# An antibody Fv against a glycerol dehydratase-reactivating factor subunit

The starting design is an antibody Fv that sits against the probable glycerol dehydratase-reactivating factor small subunit of Citrobacter freundii, mainly through its heavy-chain loops. All structures and binding outcomes here are computed predictions, and none comes from an assay.

Target: MSLSSPGVHLFYHSRWQGTRVLDELCWGLEEQGVPCRAICCDDHDCALALGKLAAKSSTLRVGLGLNATGDIALTHAQLPEDRALVCGHTRAGTAQIRTLGANAGQLVKVLPFSEIK

Starting design: VH: QVQLQQSGPRLVRPSQTLSLTCAISGDSITYSGVDWSWIRQSPSRGLEWLGRTYVGKNVYNDYAVSVKSRITVNPDTSRNQFTLQLNSVTPEDTALYYCARDEFYDDDSFYEYLAYWGQGTLVTVSS VL: QSALTQPASVSGSPGQSITISCTGTSSDVEFENDFNWYQQHPDKAPKVLLYETSKRPSGVSSRFSGSKSGNTASLTISGLQAEDQADYHCSSFNSKDEEVFGGGTKLTVL

A model of the two together, with the target as the first chain:
């Protein structure tokens, strides 16, 4: 899936490459009918910064970030740089991470996709 | 096989710094699938997780709120070891101290657990 | 006081099944959290028995099983053996992603 395809982007630290945490997040989104594209990005230490980059790269304007320490942030491209919609952590475990993905998918469906000036 | 060997003084005076070392053999401290933790155990508090380090391109540390103002965990990649420093100790810091390796990569899960433990070092804080 | 409550002791006879409970008693342990279980023999470091509530690392006997209901985890030991006499600790992660432990349960095999 190309970066230009509709979907929520997940920017993740390379530490998580090939791990089930990526699958559970994406499967949660896909359960809600929202495509997910995971992209490795080591440019930032902060999950919210990664999430913001992911959101800006997505036509849905929503992104997920997963940093090296396991912090997860869901955010929107038009939110302030210091604000997340949802926070999570990999230590919550498989079921809770799947739920985080599903909740992100629900939020995408109720959030306006029209641009904010 | 991964093994963790602890060393350090067993008697520390109040107000001084407790310092312990955990030497790792059988794997690299930079293995991306693990964190490295310090835990202590006492009769009054049971097991207490104190802090962890992840050693990748950058070093990331997390500390328990209860000790955050006094604790430092320092990895040393050249010696394949990590140290605990706990400042300004009191008799309440008397405990059996363990280092451990946190696992969070396996076939079924990414949930963390303390898979490998050092042998333990009993540290007494007393004048 | 510990954020996770365990009974101080339990006992059983060889061949019996016993269950050790672990209950979150503060806002630091969320309703849907998973749990780890550790076994500790005298003068030894803890050894993981179960992670993520019910998953068994390689080398742990299938006599050890785990479950949860709400904020309470249960460790069940079937076919109790003399070597099961040990301390058992549960743990979970709090809202600050710190691992917190129960007070421990001493199992005596009669």
């Amino acid at each position: 899936m190309s970066l230009s395809s509709p979907g929520v982007h997940l920017f993740y630290h390379s530490r998580w490459q090939g791990t089930r945490v990526l699958d559970e997040l994406c499967w949660g989104l896909e359960e809600q009918g929202v495509p997910c594209r995971a992209i490795c990005c080591d440019d930032h230490d902060c999950a919210l910064a990664l999430g913001k980059l992911a959101a800006k790269s997505s036509t849905l304007r929503v992104g997920l970030g997963l940093n090296a320490t396991g912090d997860i942030a869901l955010t929107h491209a038009q939110l302030p740089e210091d604000r997340a919609l949802v926070c999570g952590h990999t230590r919550a475990g498989t079921a809770q991470i799947r739920t985080l993905g599903a909740n992100a998918g629900q939020l995408v469906k109720v959030l306006p996709f029209s641009e904010i000036k | 096989q991964v093994q963790l060997q602890q060393s350090g003084p067993r008697l520390v005076r109040p107000s001084q710094t407790l310092s312990l070392t955990c030497a790792i053999s059988g794997d690299s401290i930079t293995y991306s699938g693990v964190d490295w933790s310090w835990i202590r155990q006492s009769p009054s508090r049971g097991l207490e997780w104190l802090g962890r380090t992840y050693v990748g391109k950058n070093v990331y540390n997390d500390y328990a709120v209860s000790v955050k103002s006094r604790i430092t965990v320092n990895p040393d990649t050249s010696r394949n070891q990590f140290t605990l420093q706990l400042n300004s100790v009191t008799p309440e810091d008397t405990a059996l101290y363990y280092c451990a390796r946190d696992e969070f990569y396996d076939d079924d899960s990414f949930y963390e657990y303390l898979a490998y433990w050092g042998q333990g070092t009993l540290v007494t804080v007393s004048s | 006081q510990s954020a996770l409550t365990q009974p101080a002791s339990v006992s059983g006879s060889p061949g019996q099944s016993i269950t050790i409970s672990c209950t979150g008693t503060s806002s630091d342990v969320e309703f849907e959290n998973d749990f780890n279980w550790y076994q500790q023999h005298p003068d030894k470091a803890p050894k993981v028995l179960l992670y993520e509530t019910s998953k068994r690392p390689s080398g742990v006997s299938s006599r050890f099983s785990g479950s949860k209901s709400g904020n309470t985890a249960s460790l069940t030991i079937s076919g109790l053996q003399a070597e099961d006499q040990a301390d058992y600790h549960c743990s979970s992660f709090n809202s600050k992603d710190e691992e917190v432990f129960g007070g421990g349960t001493k199992l005596t095999v009669l």

Binder residues are marked HC (heavy chain) or LC (light chain), and unmarked residues belong to the target. Numbering is sequential along each chain.

Much of the interface gathers around two helical target arginines. R15 meets HC S32, HC V34, HC Y54 and HC F104, while R91 meets HC R52, HC Y111, HC E112 and LC F93. HC D35 forms salt bridges with both. HC F110 lies against the helical stretches around V21 and T94, and LC E52 hydrogen-bonds to T94. This design is the first baseline, and each round is compared with the best design up to that point.

Round 1. LC D97→N changes a CDR-L3 aspartate that rests against H89, close to the like-charged D71. Computed binding goes up slightly, and the replacement joins the baseline. Asparagine keeps the H89 contact and probably relieves repulsion from D71, although LC E32 loses its packing against Q96.

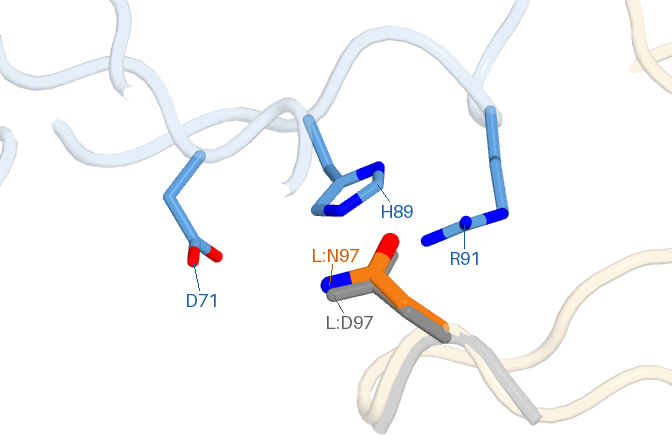
LC D97→N, with the old side chain in gray, the new one in orange, and target D71, H89 and R91 in blue. These views use one predicted model apiece and draw its polar contacts as dashes; the description keeps to bonds found in a majority of the models.

Round 2. HC Y54→L replaces a CDR-H2 ring lying against R15 and A68. The change is predicted to diminish binding and is dropped. Leucine reaches the same residues, but the pose shifts, breaking the CDR-H1 backbone hydrogen bonds to R15 and the HC D35 salt bridge to R91. The flat ring may help position the surrounding loops.

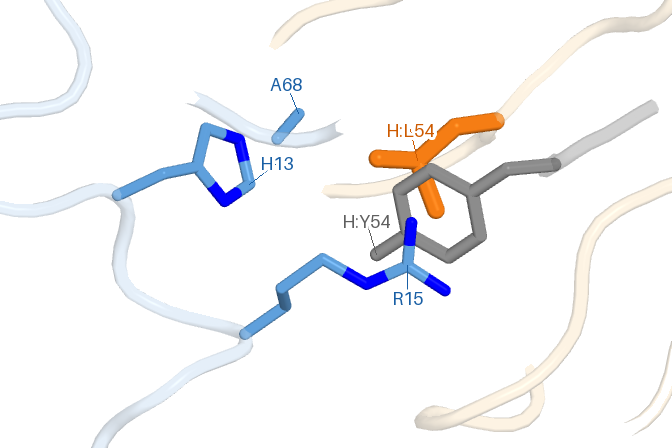
HC Y54→L with target H13, R15 and A68.

Round 3. HC D35→W/D108→W/F110→Q alters three contacting residues. HC D35 pairs with R15 and R91, the HC D108 backbone hydrogen-bonds to R20, and HC F110 nestles among R20, V21, E24, T90, G93, T94 and I97. The combination is predicted to be severely damaging and is discarded. No reliable pose emerges, so the new contacts are unknown. Lost charge, added bulk and lost aromatic packing could all contribute.

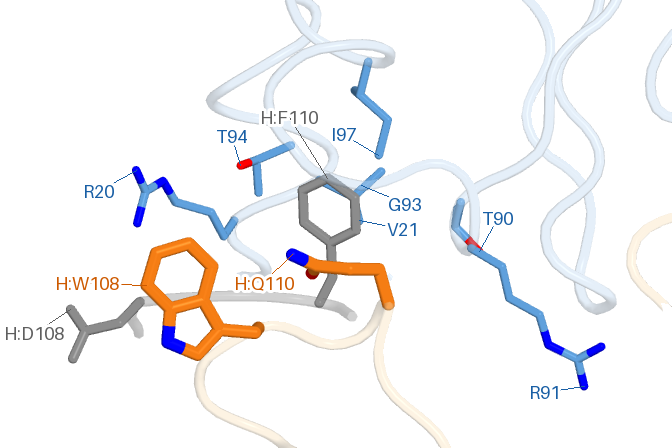
HC F110→Q and HC D108→W with target R20, V21, T90, R91, G93, T94 and I97.

Round 4. LC E30→R reverses the charge of a CDR-L1 residue with no consistent target contact. Computed binding is essentially unchanged, and the baseline stands. The arginine only grazes D71, G88, H89 and R91. The pose shifts, and new packing by HC Y54 and HC Y105 may offset the polar contacts lost by CDR-H1.

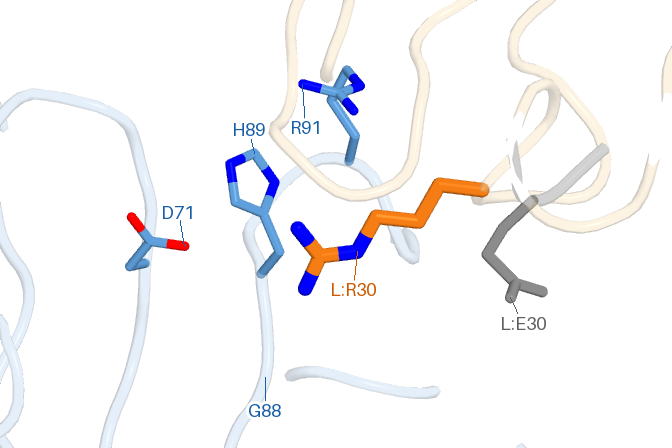
LC E30→R with target D71, G88, H89 and R91, the old binder overlaid on the new pose.

Round 5. LC N97→G removes the side chain resting on H89. The calculation disfavors it, so asparagine stays. Glycine merely brushes H89 and R91, and the CDR-H1 backbone bonds to R15 disappear. Together with round 1, this suggests that the position suits a neutral side chain able to reach H89. Glycine may also loosen the loop.

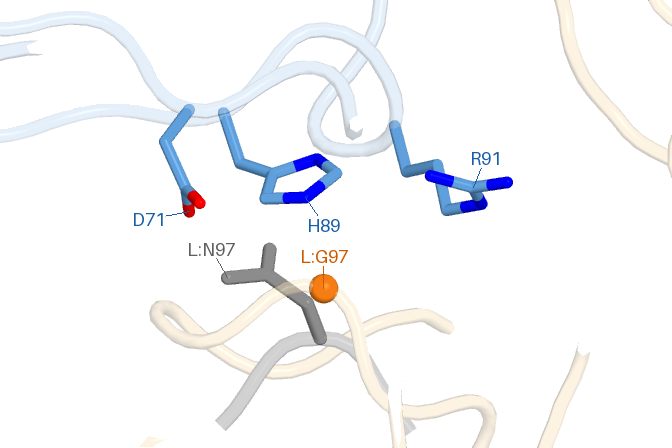
LC N97→G with target D71, H89 and R91.

Round 6. HC R52→D puts an acid in place of a CDR-H2 arginine pressed against the like-charged R91. The replacement is predicted to be tolerated, with no clear gain, and is not kept. Aspartate forms a salt bridge with R91 while HC D35 loses its own, so the binder seems to trade one ion pair for another.

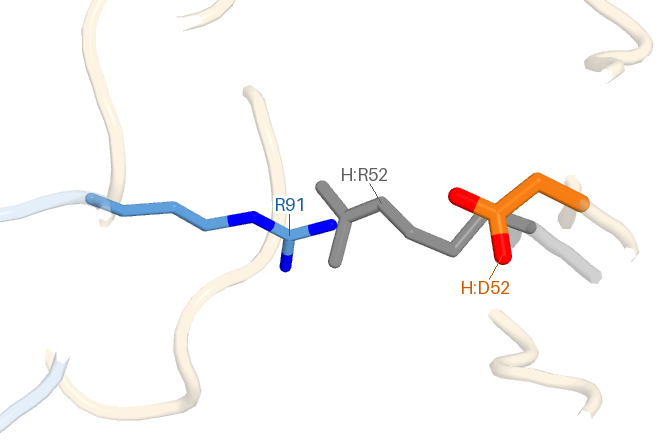
HC R52→D with target R91.

Round 7. LC F93→Y adds a hydroxyl to a CDR-L3 ring that leans on R91. This is predicted to boost binding and enters the baseline. Tyrosine packs against R91 as phenylalanine does, with no new hydrogen bond evident, so the contacts do not explain the gain.

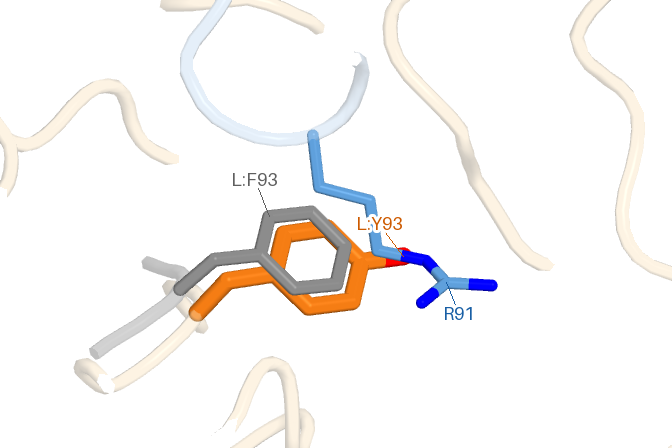
LC F93→Y with target R91.

Round 8. LC F31→Y adds a hydroxyl to a CDR-L1 ring that has no stable contact with the target. Computed binding stays about level, and the baseline is retained. The tyrosine's backbone hydrogen-bonds to Q96, but HC D107 loses its backbone bond to R20 and HC F110 loses touch with E24. Gains and losses may cancel.

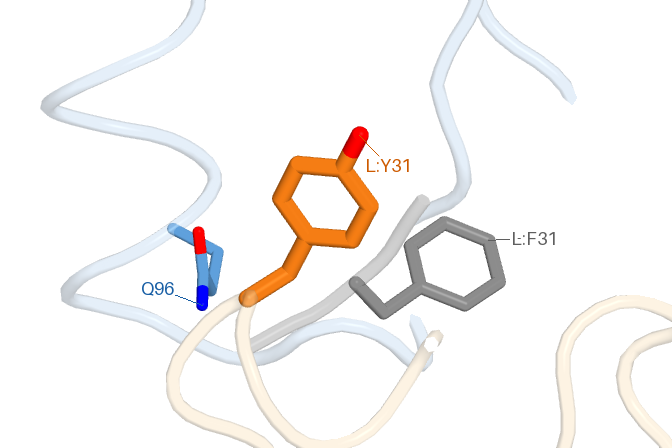
LC F31→Y with target Q96, the old binder overlaid on the new pose.

Round 9. HC E112→D shortens the CDR-H3 acid that forms a salt bridge with R91. The change is computed to be unfavorable, and glutamate remains. Aspartate keeps the bridge and packs against R91, but HC S32 lets go of R15 and HC D107 loses its bond to R20. Reaching R91 with a shorter side chain may displace the neighboring loops.

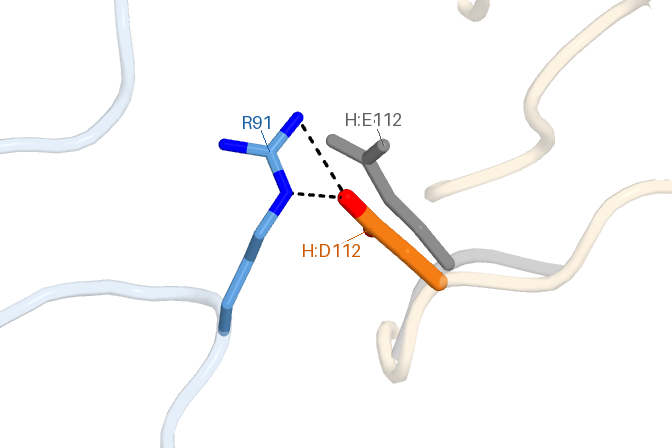
HC E112→D with target R91.

Round 10. LC E32→Q neutralizes a CDR-L1 residue that lies against Q96 and bonds to it through the backbone. Computed binding hardly moves, so the baseline holds. Glutamine loses the packing but preserves the hydrogen bond, which suggests that the charge matters little here.

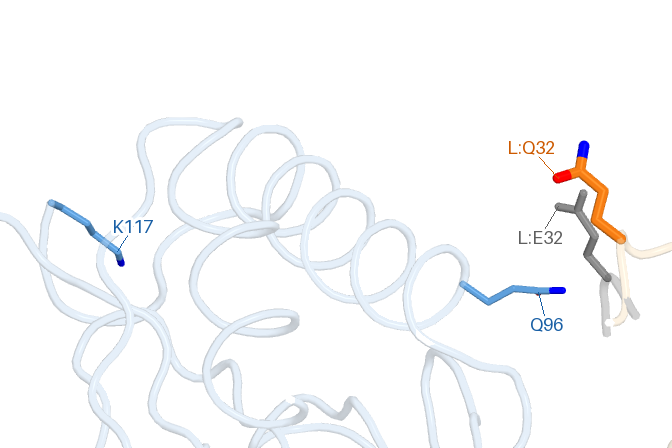
LC E32→Q with target Q96 and K117.

Round 11. HC Y111→G removes a CDR-H3 ring covering R91 and G93. Computed binding goes down, and tyrosine is kept. Glycine makes no lasting contact, and CDR-H1 loses its backbone bonds to R15. Since G93 has no side chain, a broad ring probably fits closely against the helix there.

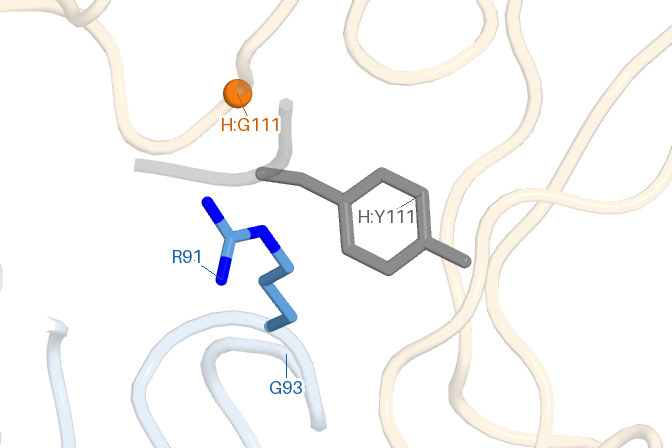
HC Y111→G with target R91 and G93.

Round 12. HC G33→K/HC F110→E/LC F31→Y changes two positions without steady contacts, along with the HC F110 ring set among V21, T94, I97 and their neighbors. The set is disfavored by the calculation and is not carried forward. In a shifted pose, HC K33 bonds to the R15 backbone and the LC Y31 backbone bonds to Q96. HC E110 finds no stable partner, and HC F104 leaves R15 and W16. A carboxylate probably suits this partly hydrophobic site beside E24 poorly, though its effect is not isolated.

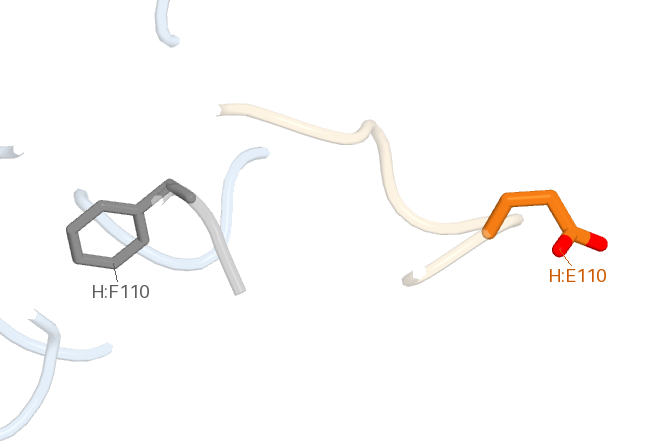
HC F110→E, the old binder overlaid on the new pose, with no target residue near enough to draw.

Round 13. HC V34→A/HC N58→K/LC F31→Y changes a valine whose backbone bonds to R15, an asparagine that skims D45, and a ring without a regular target partner. The combination is predicted to be slightly advantageous and becomes the baseline. HC A34 keeps the backbone bond, HC K58 packs against D45 and forms a salt bridge with it, and LC Y31 makes no persistent contact. The new ion pair is a plausible contributor, but the gain cannot be assigned to one replacement.

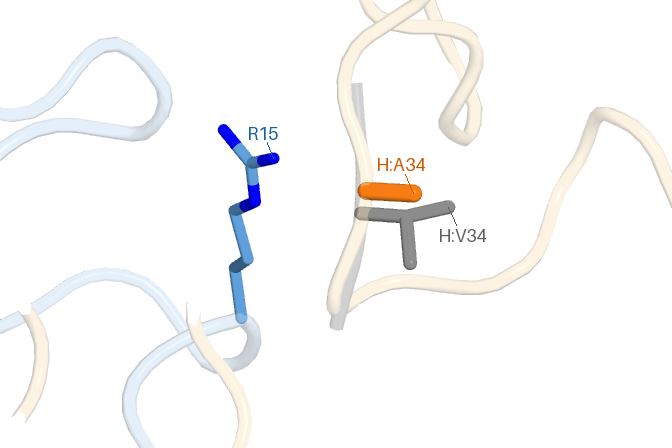
HC V34→A with target R15.

Round 14. HC F110→N puts a small amide in place of the ring contacting R20, V21, E24, T90, G93, T94 and I97. Computed binding goes down, and phenylalanine stays. Asparagine touches V21 and hydrogen-bonds to T94 and the T90 backbone, which apparently does not make up for the ring's broad packing.

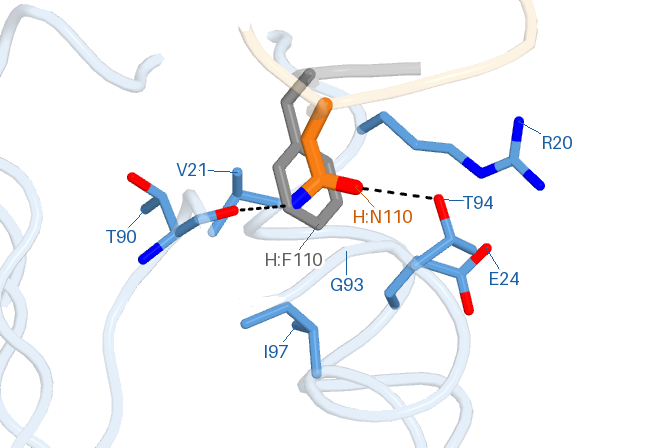
HC F110→N with target R20, V21, E24, T90, G93, T94 and I97.

The best design is the baseline from round 13, carrying HC V34→A/N58→K and LC F31→Y/F93→Y/D97→N. Its interface is modelled with confidence, and its predicted binding is far better than that of the starting design.

Final design: VH: QVQLQQSGPRLVRPSQTLSLTCAISGDSITYSGADWSWIRQSPSRGLEWLGRTYVGKKVYNDYAVSVKSRITVNPDTSRNQFTLQLNSVTPEDTALYYCARDEFYDDDSFYEYLAYWGQGTLVTVSS VL: QSALTQPASVSGSPGQSITISCTGTSSDVEYENDFNWYQQHPDKAPKVLLYETSKRPSGVSSRFSGSKSGNTASLTISGLQAEDQADYHCSSYNSKNEEVFGGGTKLTVL

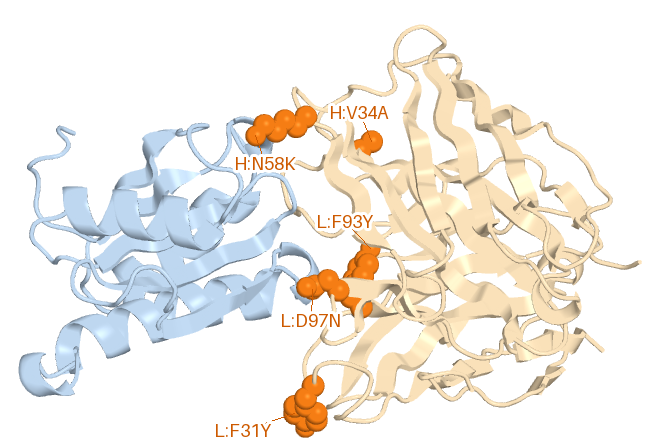
The final complex, with the target in pale blue, the binder in pale orange, and side chains that differ from the start as orange spheres.

Against this target, the predictions favor a binder that holds both R15 and R91 while covering the nearby helices with aromatic rings. That means phenylalanine at HC 110 and tyrosine at HC 54, HC 111 and LC 93. The favored design also keeps the CDR-H1 backbone bonds to R15, an aspartate at HC 35 between the arginines, the longer acid, glutamate, at HC 112, and the LC E52 hydrogen bonds to T94. Nearby, the calculation prefers a neutral amide at LC 97, and lysine at HC 58 opposite D45 belongs to a favored combination. It argues against glycine at LC 97 and against trading the contacting rings for smaller or polar side chains. A new salt bridge or hydrogen bond need not raise predicted binding when existing contacts are lost along with it.